Student: How does a binder cover a surface where greasy side chains lie among charged ones? The target is a HigA2-like helix-turn-helix domain-containing protein from Halomonas, and the design is an 84-residue minibinder.

Target: MSTARHTAYAAELTDPPRSCPDLDVRDLEKRSRLMRIITRLIAVSDLGSKDIARRAGLPMQKISDLLSGKLEHLSVDELRLVYRTIDPSGPPP

Starting binder: MSLAGQLLKGRAKFMKKIVKKIRKRAGGKLEKEFEELIEELDGMMDAVDNDDDDAYDKHAKKFAKRAKKVLPKDVYRMFRALLN

Folding the sequences together gives this model.
Amino acid sequence: MSTARHTAYAAELTDPPRSCPDLDVRDLEKRSRLMRIITRLIAVSDLGSKDIARRAGLPMQKISDLLSGKLEHLSVDELRLVYRTIDPSGPPP
Amino acid sequence: MSLAGQLLKGRAKFMKKIVKKIRKRAGGKLEKEFEELIEELDGMMDAVDNDDDDAYDKHAKKFAKRAKKVLPKDVYRMFRALLN
């Protein structure tokens, strides 16, 4: 019942199938890894949010979403653009 | 506040949003455990506001320990990616 119906996942949290069907957790995990790397690189950089948006070719709203934790609003490719802006000589993540 | 600080708060806000979604699906079960998770995330955000790295680390470690016991494995792995 609960395995195929996705109706009580949080109540049965020992090994739920694909835990939150409205969340792409696998994709969000990849974005989370990029976010962690971006945070560490930003901590040692002089770049402002406007500089990052301009160099990454992203609207300021995307940078605002990133800073406010709306990670689902940025794609893996958009996060890679942000990463490349901060570390242009590094290997692709 | 620095951009790095804003990103740390953003991570905590994101995780809090996901915890609240899972809590809503739990239908009232594990309420104390969810409240404790949210309290640690709020503590992390407060630690960023106070520029208190030690308090941030303490809350993040407690959050990870509690989250491992309460949250689905795939969600926990995603959160570990944000915390590590």
């Amino acid at each position: 019942m609960s395995t195929a119906r996705h109706t009580a996942y949080a109540a049965e949290l020992t090994d739920p199938p694909r835990s939150c069907p409205d969340l792409d957790v696998r994709d969000l995990e990849k974005r989370s890894r990029l976010m962690r790397i971006i945070t560490r690189l930003i901590a040692v950089s002089d770049l402002g949010s406007k500089d990052i948006a301009r160099r990454a070719g992203l609207p300021m709203q995307k940078i605002s979403d990133l800073l406010s934790g709306k990670l689902e609003h940025l794609s893996v490719d958009e996060l890679r653009l942000v990463y490349r802006t901060i570390d242009p000589s590094g290997p692709p993540p | 506040m620095s951009l790095a600080g804003q990103l740390l708060k953003g991570r905590a806000k994101f995780m809090k949003k996901i915890v609240k979604k899972i809590r809503k699906r739990a239908g009232g079960k594990l309420e104390k455990e969810f409240e404790e998770l949210i309290e640690e995330l709020d503590g992390m955000m407060d630690a960023v506001d106070n520029d208190d790295d030690d308090a941030y680390d303490k809350h993040a470690k407690k959050f990870a320990k509690r989250a491992k016991k309460v949250l689905p494995k795939d969600v926990y792995r995603m959160f570990r990616a944000l915390l590590n």

Tutor: It has to bury hydrocarbon while leaving charges a partner or access to water. All structures and outcomes here are computed, with no measured affinities behind them. Each round alters the best design so far, the parent sequence.

Student: What does K17→M do in helix 1?

Tutor: Predicted affinity is lower. Lysine forms a salt bridge with target E72, which neutral methionine only grazes, so the lost charge pairing is the likely cost.

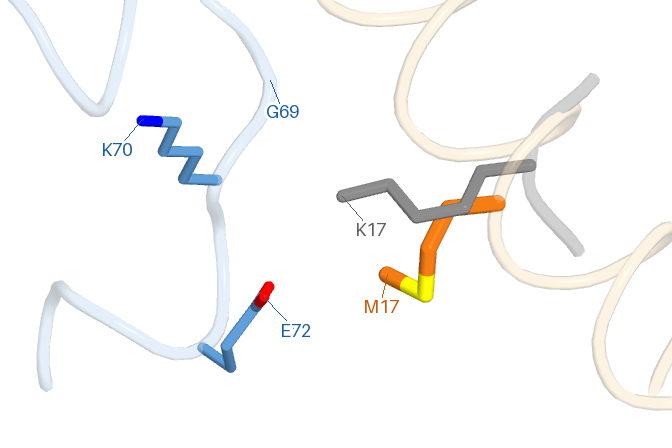
K17→M near target G69, K70 and E72, with the old side chain gray, the new orange and the target blue. Here and below, any dashes link polar atoms that lie close in one sampled model; some don't hold up in repeat predictions, and the text doesn't count them.

Student: And L3→E in helix 1, with F34→Y in helix 2?

Tutor: The pair is computed to be strongly unfavorable. In the parent, L3 nestles against target I42 and L67, while F34 skims target L13. The variant cannot be placed reliably. A charge in that greasy patch may be responsible, but neither swap is tested alone.

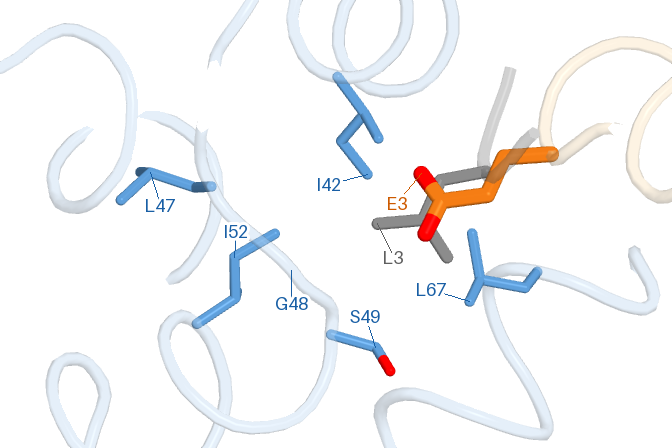
L3→E beside target I42, S49 and L67.

Student: What about R11→Q in helix 1?

Tutor: It is predicted to bind more tightly and becomes the parent sequence. Arginine lies against target M35, R36 and T39. Glutamine keeps the M35 contact and the hydrogen bond to T39 but leaves R36, plausibly relieving repulsion between positive charges.

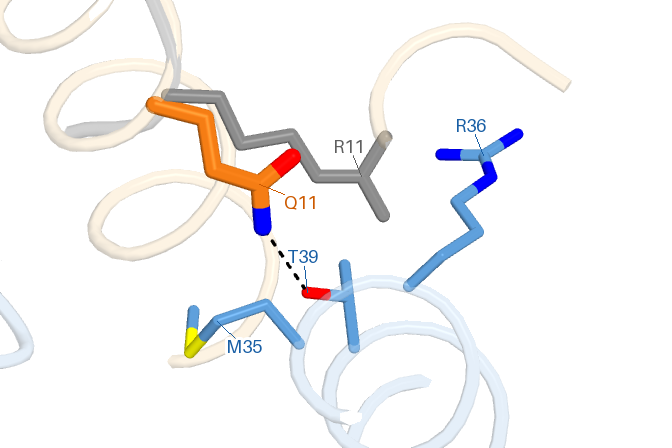
R11→Q with target M35, R36 and T39.

Student: How does K17→R fare?

Tutor: Predicted affinity is higher, and the swap is kept. Arginine preserves the salt bridge to target E72 and adds a hydrogen bond to the target's G69 backbone. Its broad guanidinium group seems able to serve both partners.

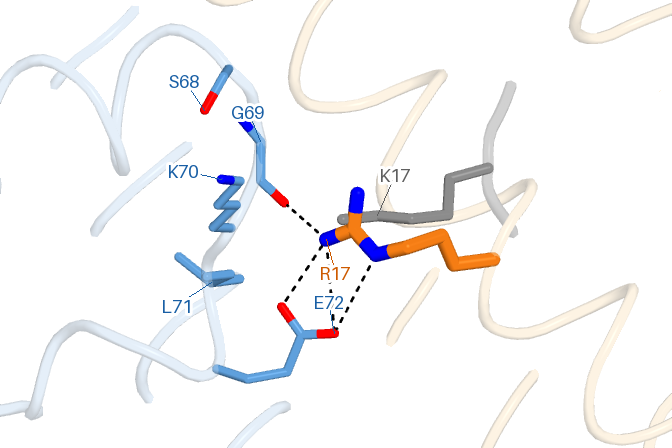
K17→R near target G69 and E72.

Student: Suppose D74→H in helix 4 accompanies N84→Y at the tail?

Tutor: That design is far less likely to bind, by the model. Histidine stays against target V25 but lacks aspartate's hydrogen bond to target S19, and binder M78 loses V25. Tyrosine retains the backbone hydrogen bond to target R36. This points toward position 74 without isolating it.

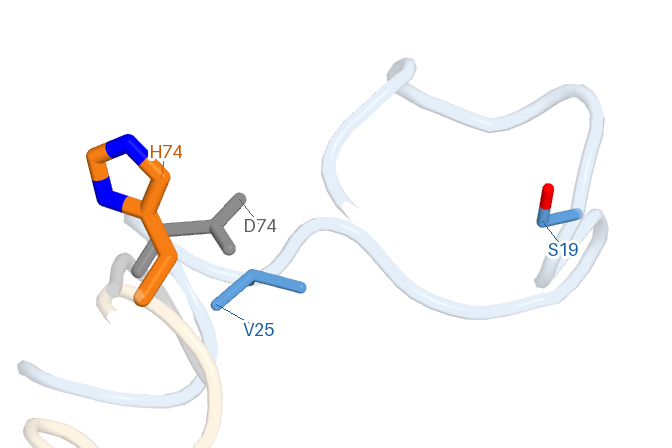
D74→H beside target S19 and V25.

Student: What of R17→T, with R77→H in helix 4?

Tutor: They are predicted to weaken binding. Threonine has no lasting contact, and histidine only brushes target E29, so the salt bridges to target E72 and E29 both vanish. The binder also shifts, making blame hard to divide.

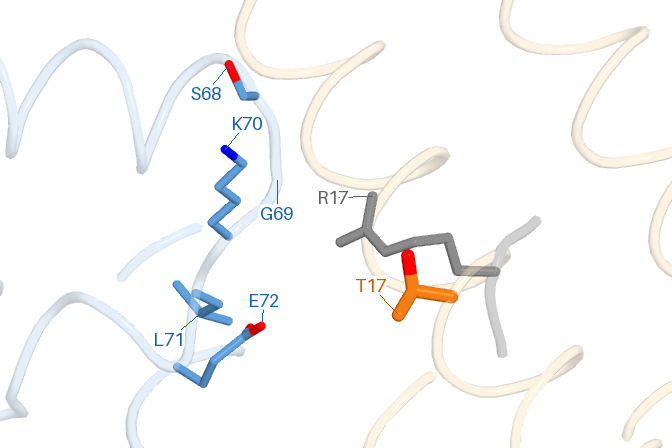
R17→T near target G69 and E72.

Student: And K13→N in helix 1?

Tutor: It is computed to be unfavorable. Asparagine hydrogen-bonds to the backbone of target S68, which lysine hardly reaches, but binder F14 loses contact with target E72. A new hydrogen bond need not repay the cost of shedding water, though the cause here is unclear.

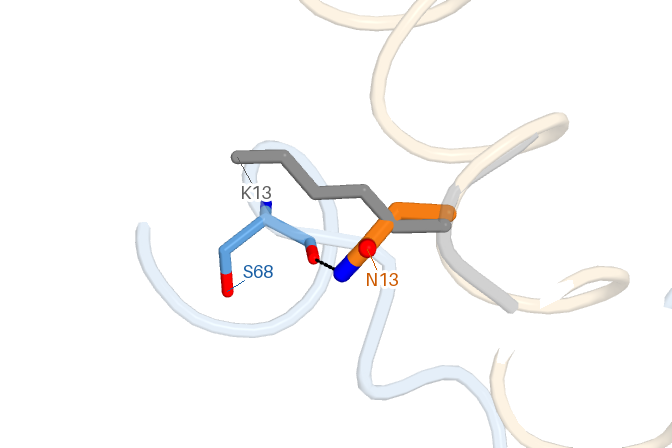
K13→N beside target S68.

Student: What happens with its neighbor, F14→Y?

Tutor: Predicted affinity is much lower. Phenylalanine rests against target L28, L71 and E72; tyrosine meets target G69 and L71 and leaves L28. Its hydroxyl probably suits this greasy spot poorly and displaces the ring.

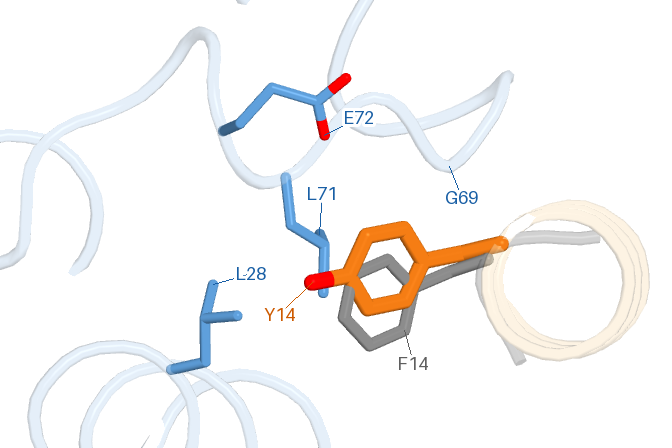
F14→Y among target L28, G69, L71 and E72.

Student: How about the loop swap P72→S?

Tutor: Predicted affinity is essentially unchanged, so the parent sequence stays. Proline's contact with target S19 gives way to a backbone hydrogen bond with target T14. Elsewhere, gains and losses appear to cancel.

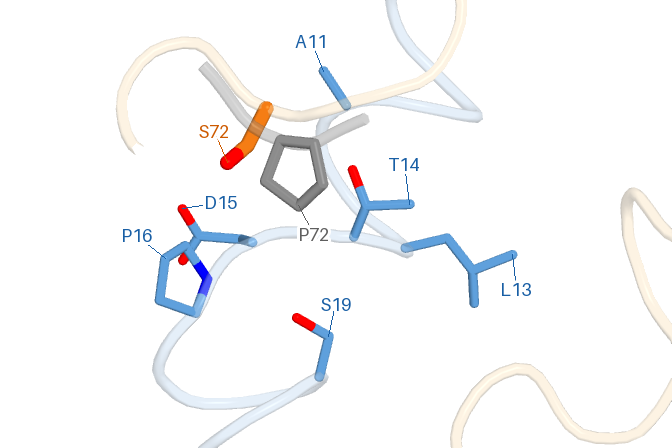
P72→S near target T14 and S19.

Student: And I18→A in helix 1, with L30→M in a loop?

Tutor: This pair is predicted to bind more weakly. Alanine still touches target L23, though it offers less hydrocarbon, and methionine gives up leucine's faint contact with target L13. Binder K21 also loses its salt bridge to target D22. Either swap could contribute.

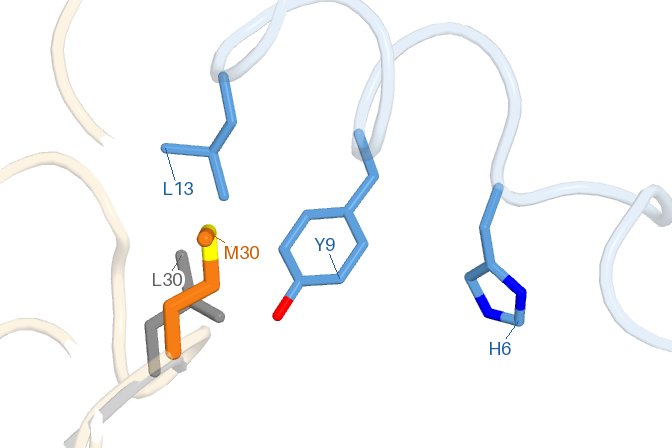
L30→M with target H6, Y9 and L13.

Student: What does F14→R do?

Tutor: Binding becomes much less likely, by the model. Like tyrosine, arginine meets target G69 and L71 but loses L28, again suggesting that a polar tip is poorly tolerated here.

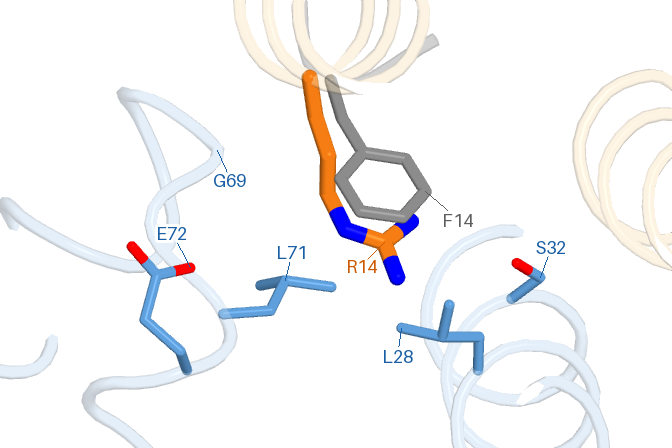
F14→R among target L28, G69 and L71.

Student: And L30→K by itself?

Tutor: It is computed to be about neutral and is not kept. Only the glancing contact with target L13 disappears. That tolerance hints that I18→A carries the earlier pair's penalty, although lysine is not methionine.

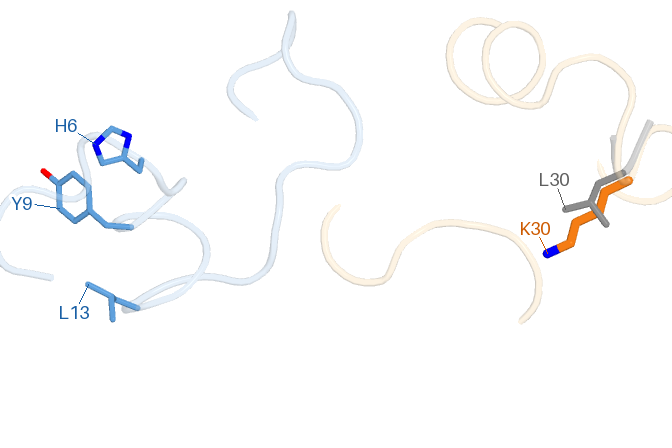
L30→K with target H6, Y9 and L13.

Student: What comes of M78→W in helix 4?

Tutor: It is predicted to bind far more weakly. Methionine fits against target V25, L28 and E29. Tryptophan gains hydrogen bonds to target S32 and the L28 backbone but loses V25, while binder D74 and R77 also lose packing. The rigid ring may be too bulky.

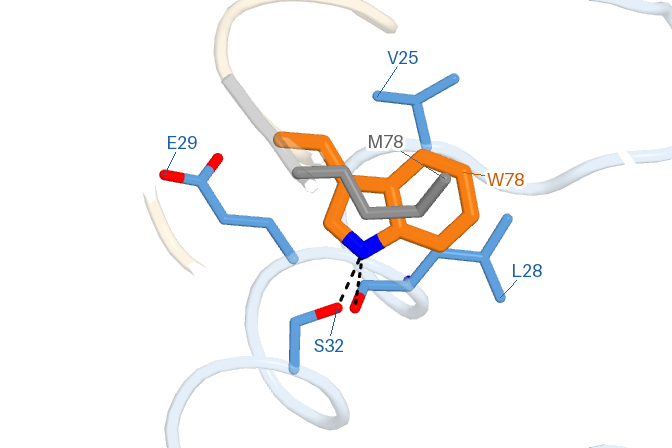
M78→W among target V25, L28, E29 and S32.

Student: How about R17→A together with D74→G?

Tutor: Predicted affinity falls sharply. Alanine gives up the links to target G69 and E72; glycine loses the hydrogen bond to target S19 and most contact with V25. Glycine may also loosen helix 4, but the effects cannot be separated.

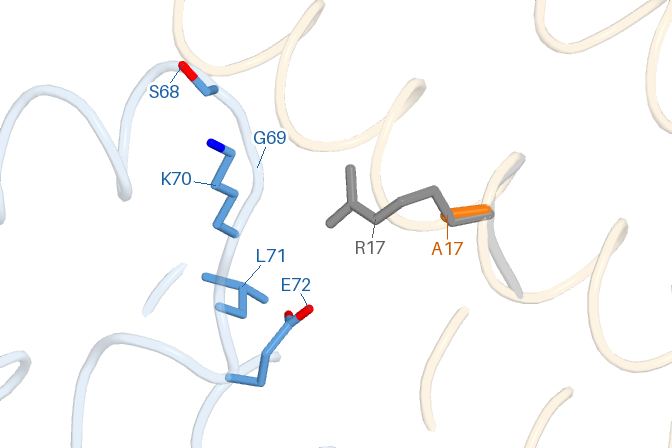
R17→A near target G69 and E72.

Student: And R80→M with L82→F, both in helix 4?

Tutor: Together they are computed to be favorable, and both enter the parent sequence. Where leucine touches only target S32, phenylalanine also covers M35 and R36. Methionine grazes target R36, whereas R80 has no stable partner. Fuller packing or less positive charge near R36 could each explain the gain.

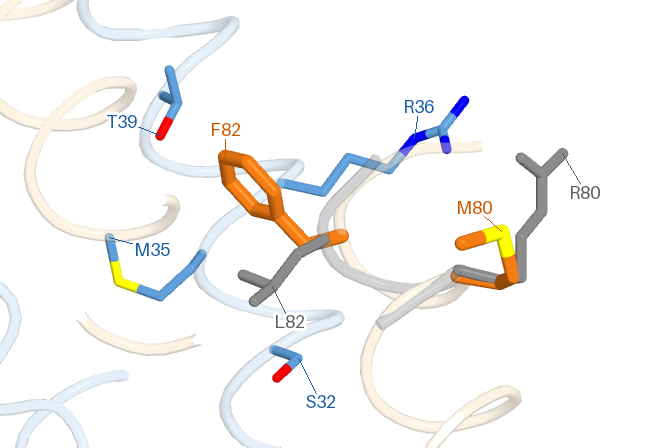
L82→F and R80→M by target S32, M35 and R36.

Student: What about F14→W?

Tutor: It is less likely to bind, by the model. Tryptophan keeps target L28, G69 and L71 but loses E72. Holding on to L28 may explain why it costs less than tyrosine or arginine.

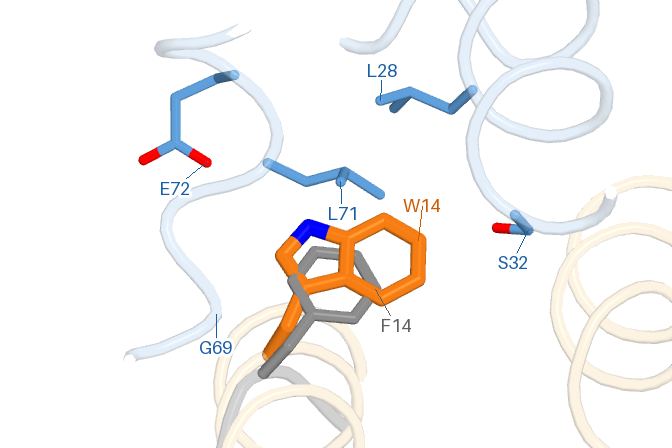
F14→W among target L28, G69, L71 and E72.

Student: And Q11→T with R25→V, both in helix 1?

Tutor: Predicted affinity is lower. Threonine scarcely reaches target M35, where glutamine rests, and valine loses arginine's contact with target P21. Both are shorter and branch near the backbone, which helices tend to dislike, so either may be at fault.

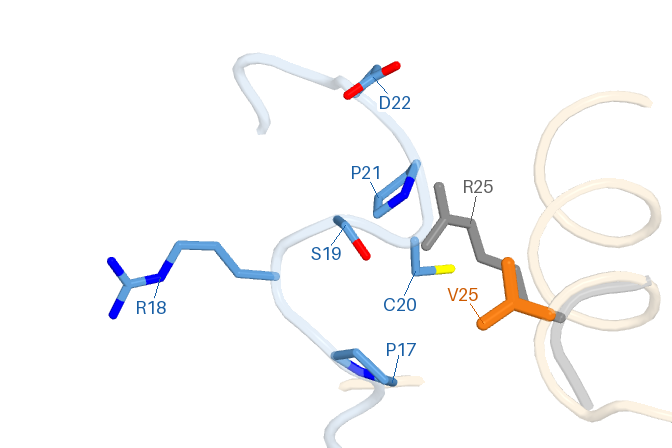
R25→V near target P17 and P21.

Student: Which design comes out best overall?

Tutor: The one carrying R11→Q, K17→R, R80→M and L82→F. It is predicted to bind far more tightly than the start, with a confidently modelled interface.

Final binder: MSLAGQLLKGQAKFMKRIVKKIRKRAGGKLEKEFEELIEELDGMMDAVDNDDDDAYDKHAKKFAKRAKKVLPKDVYRMFMAFLN

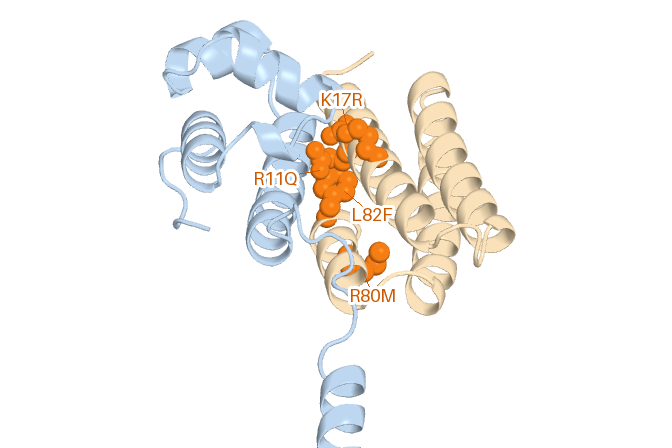
The final complex, with the target pale blue, the binder pale orange and changed side chains as orange spheres.

Student: So what does this target want from a binder?

Tutor: The predictions favor close-fitting hydrophobic side chains on helices 1 and 4. Binder L3 and L7 cover target I42 and L67, F14 and flexible M78 share target L28, and F82, introduced alongside M80, reaches target M35 and R36.

Around these they favor complementary polar groups: arginine at binder 17 for target E72 and G69, and neutral glutamine over arginine at 11, near target R36. Binder K21, R77 and D74 pair with target D22, E29 and S19 respectively, though none is varied alone.

They argue against polar or larger replacements at 14, tryptophan at 78, an uncharged residue at 17 and, less certainly, a charge at 3. Extra hydrogen bonds seem a poor trade when they disturb existing packing.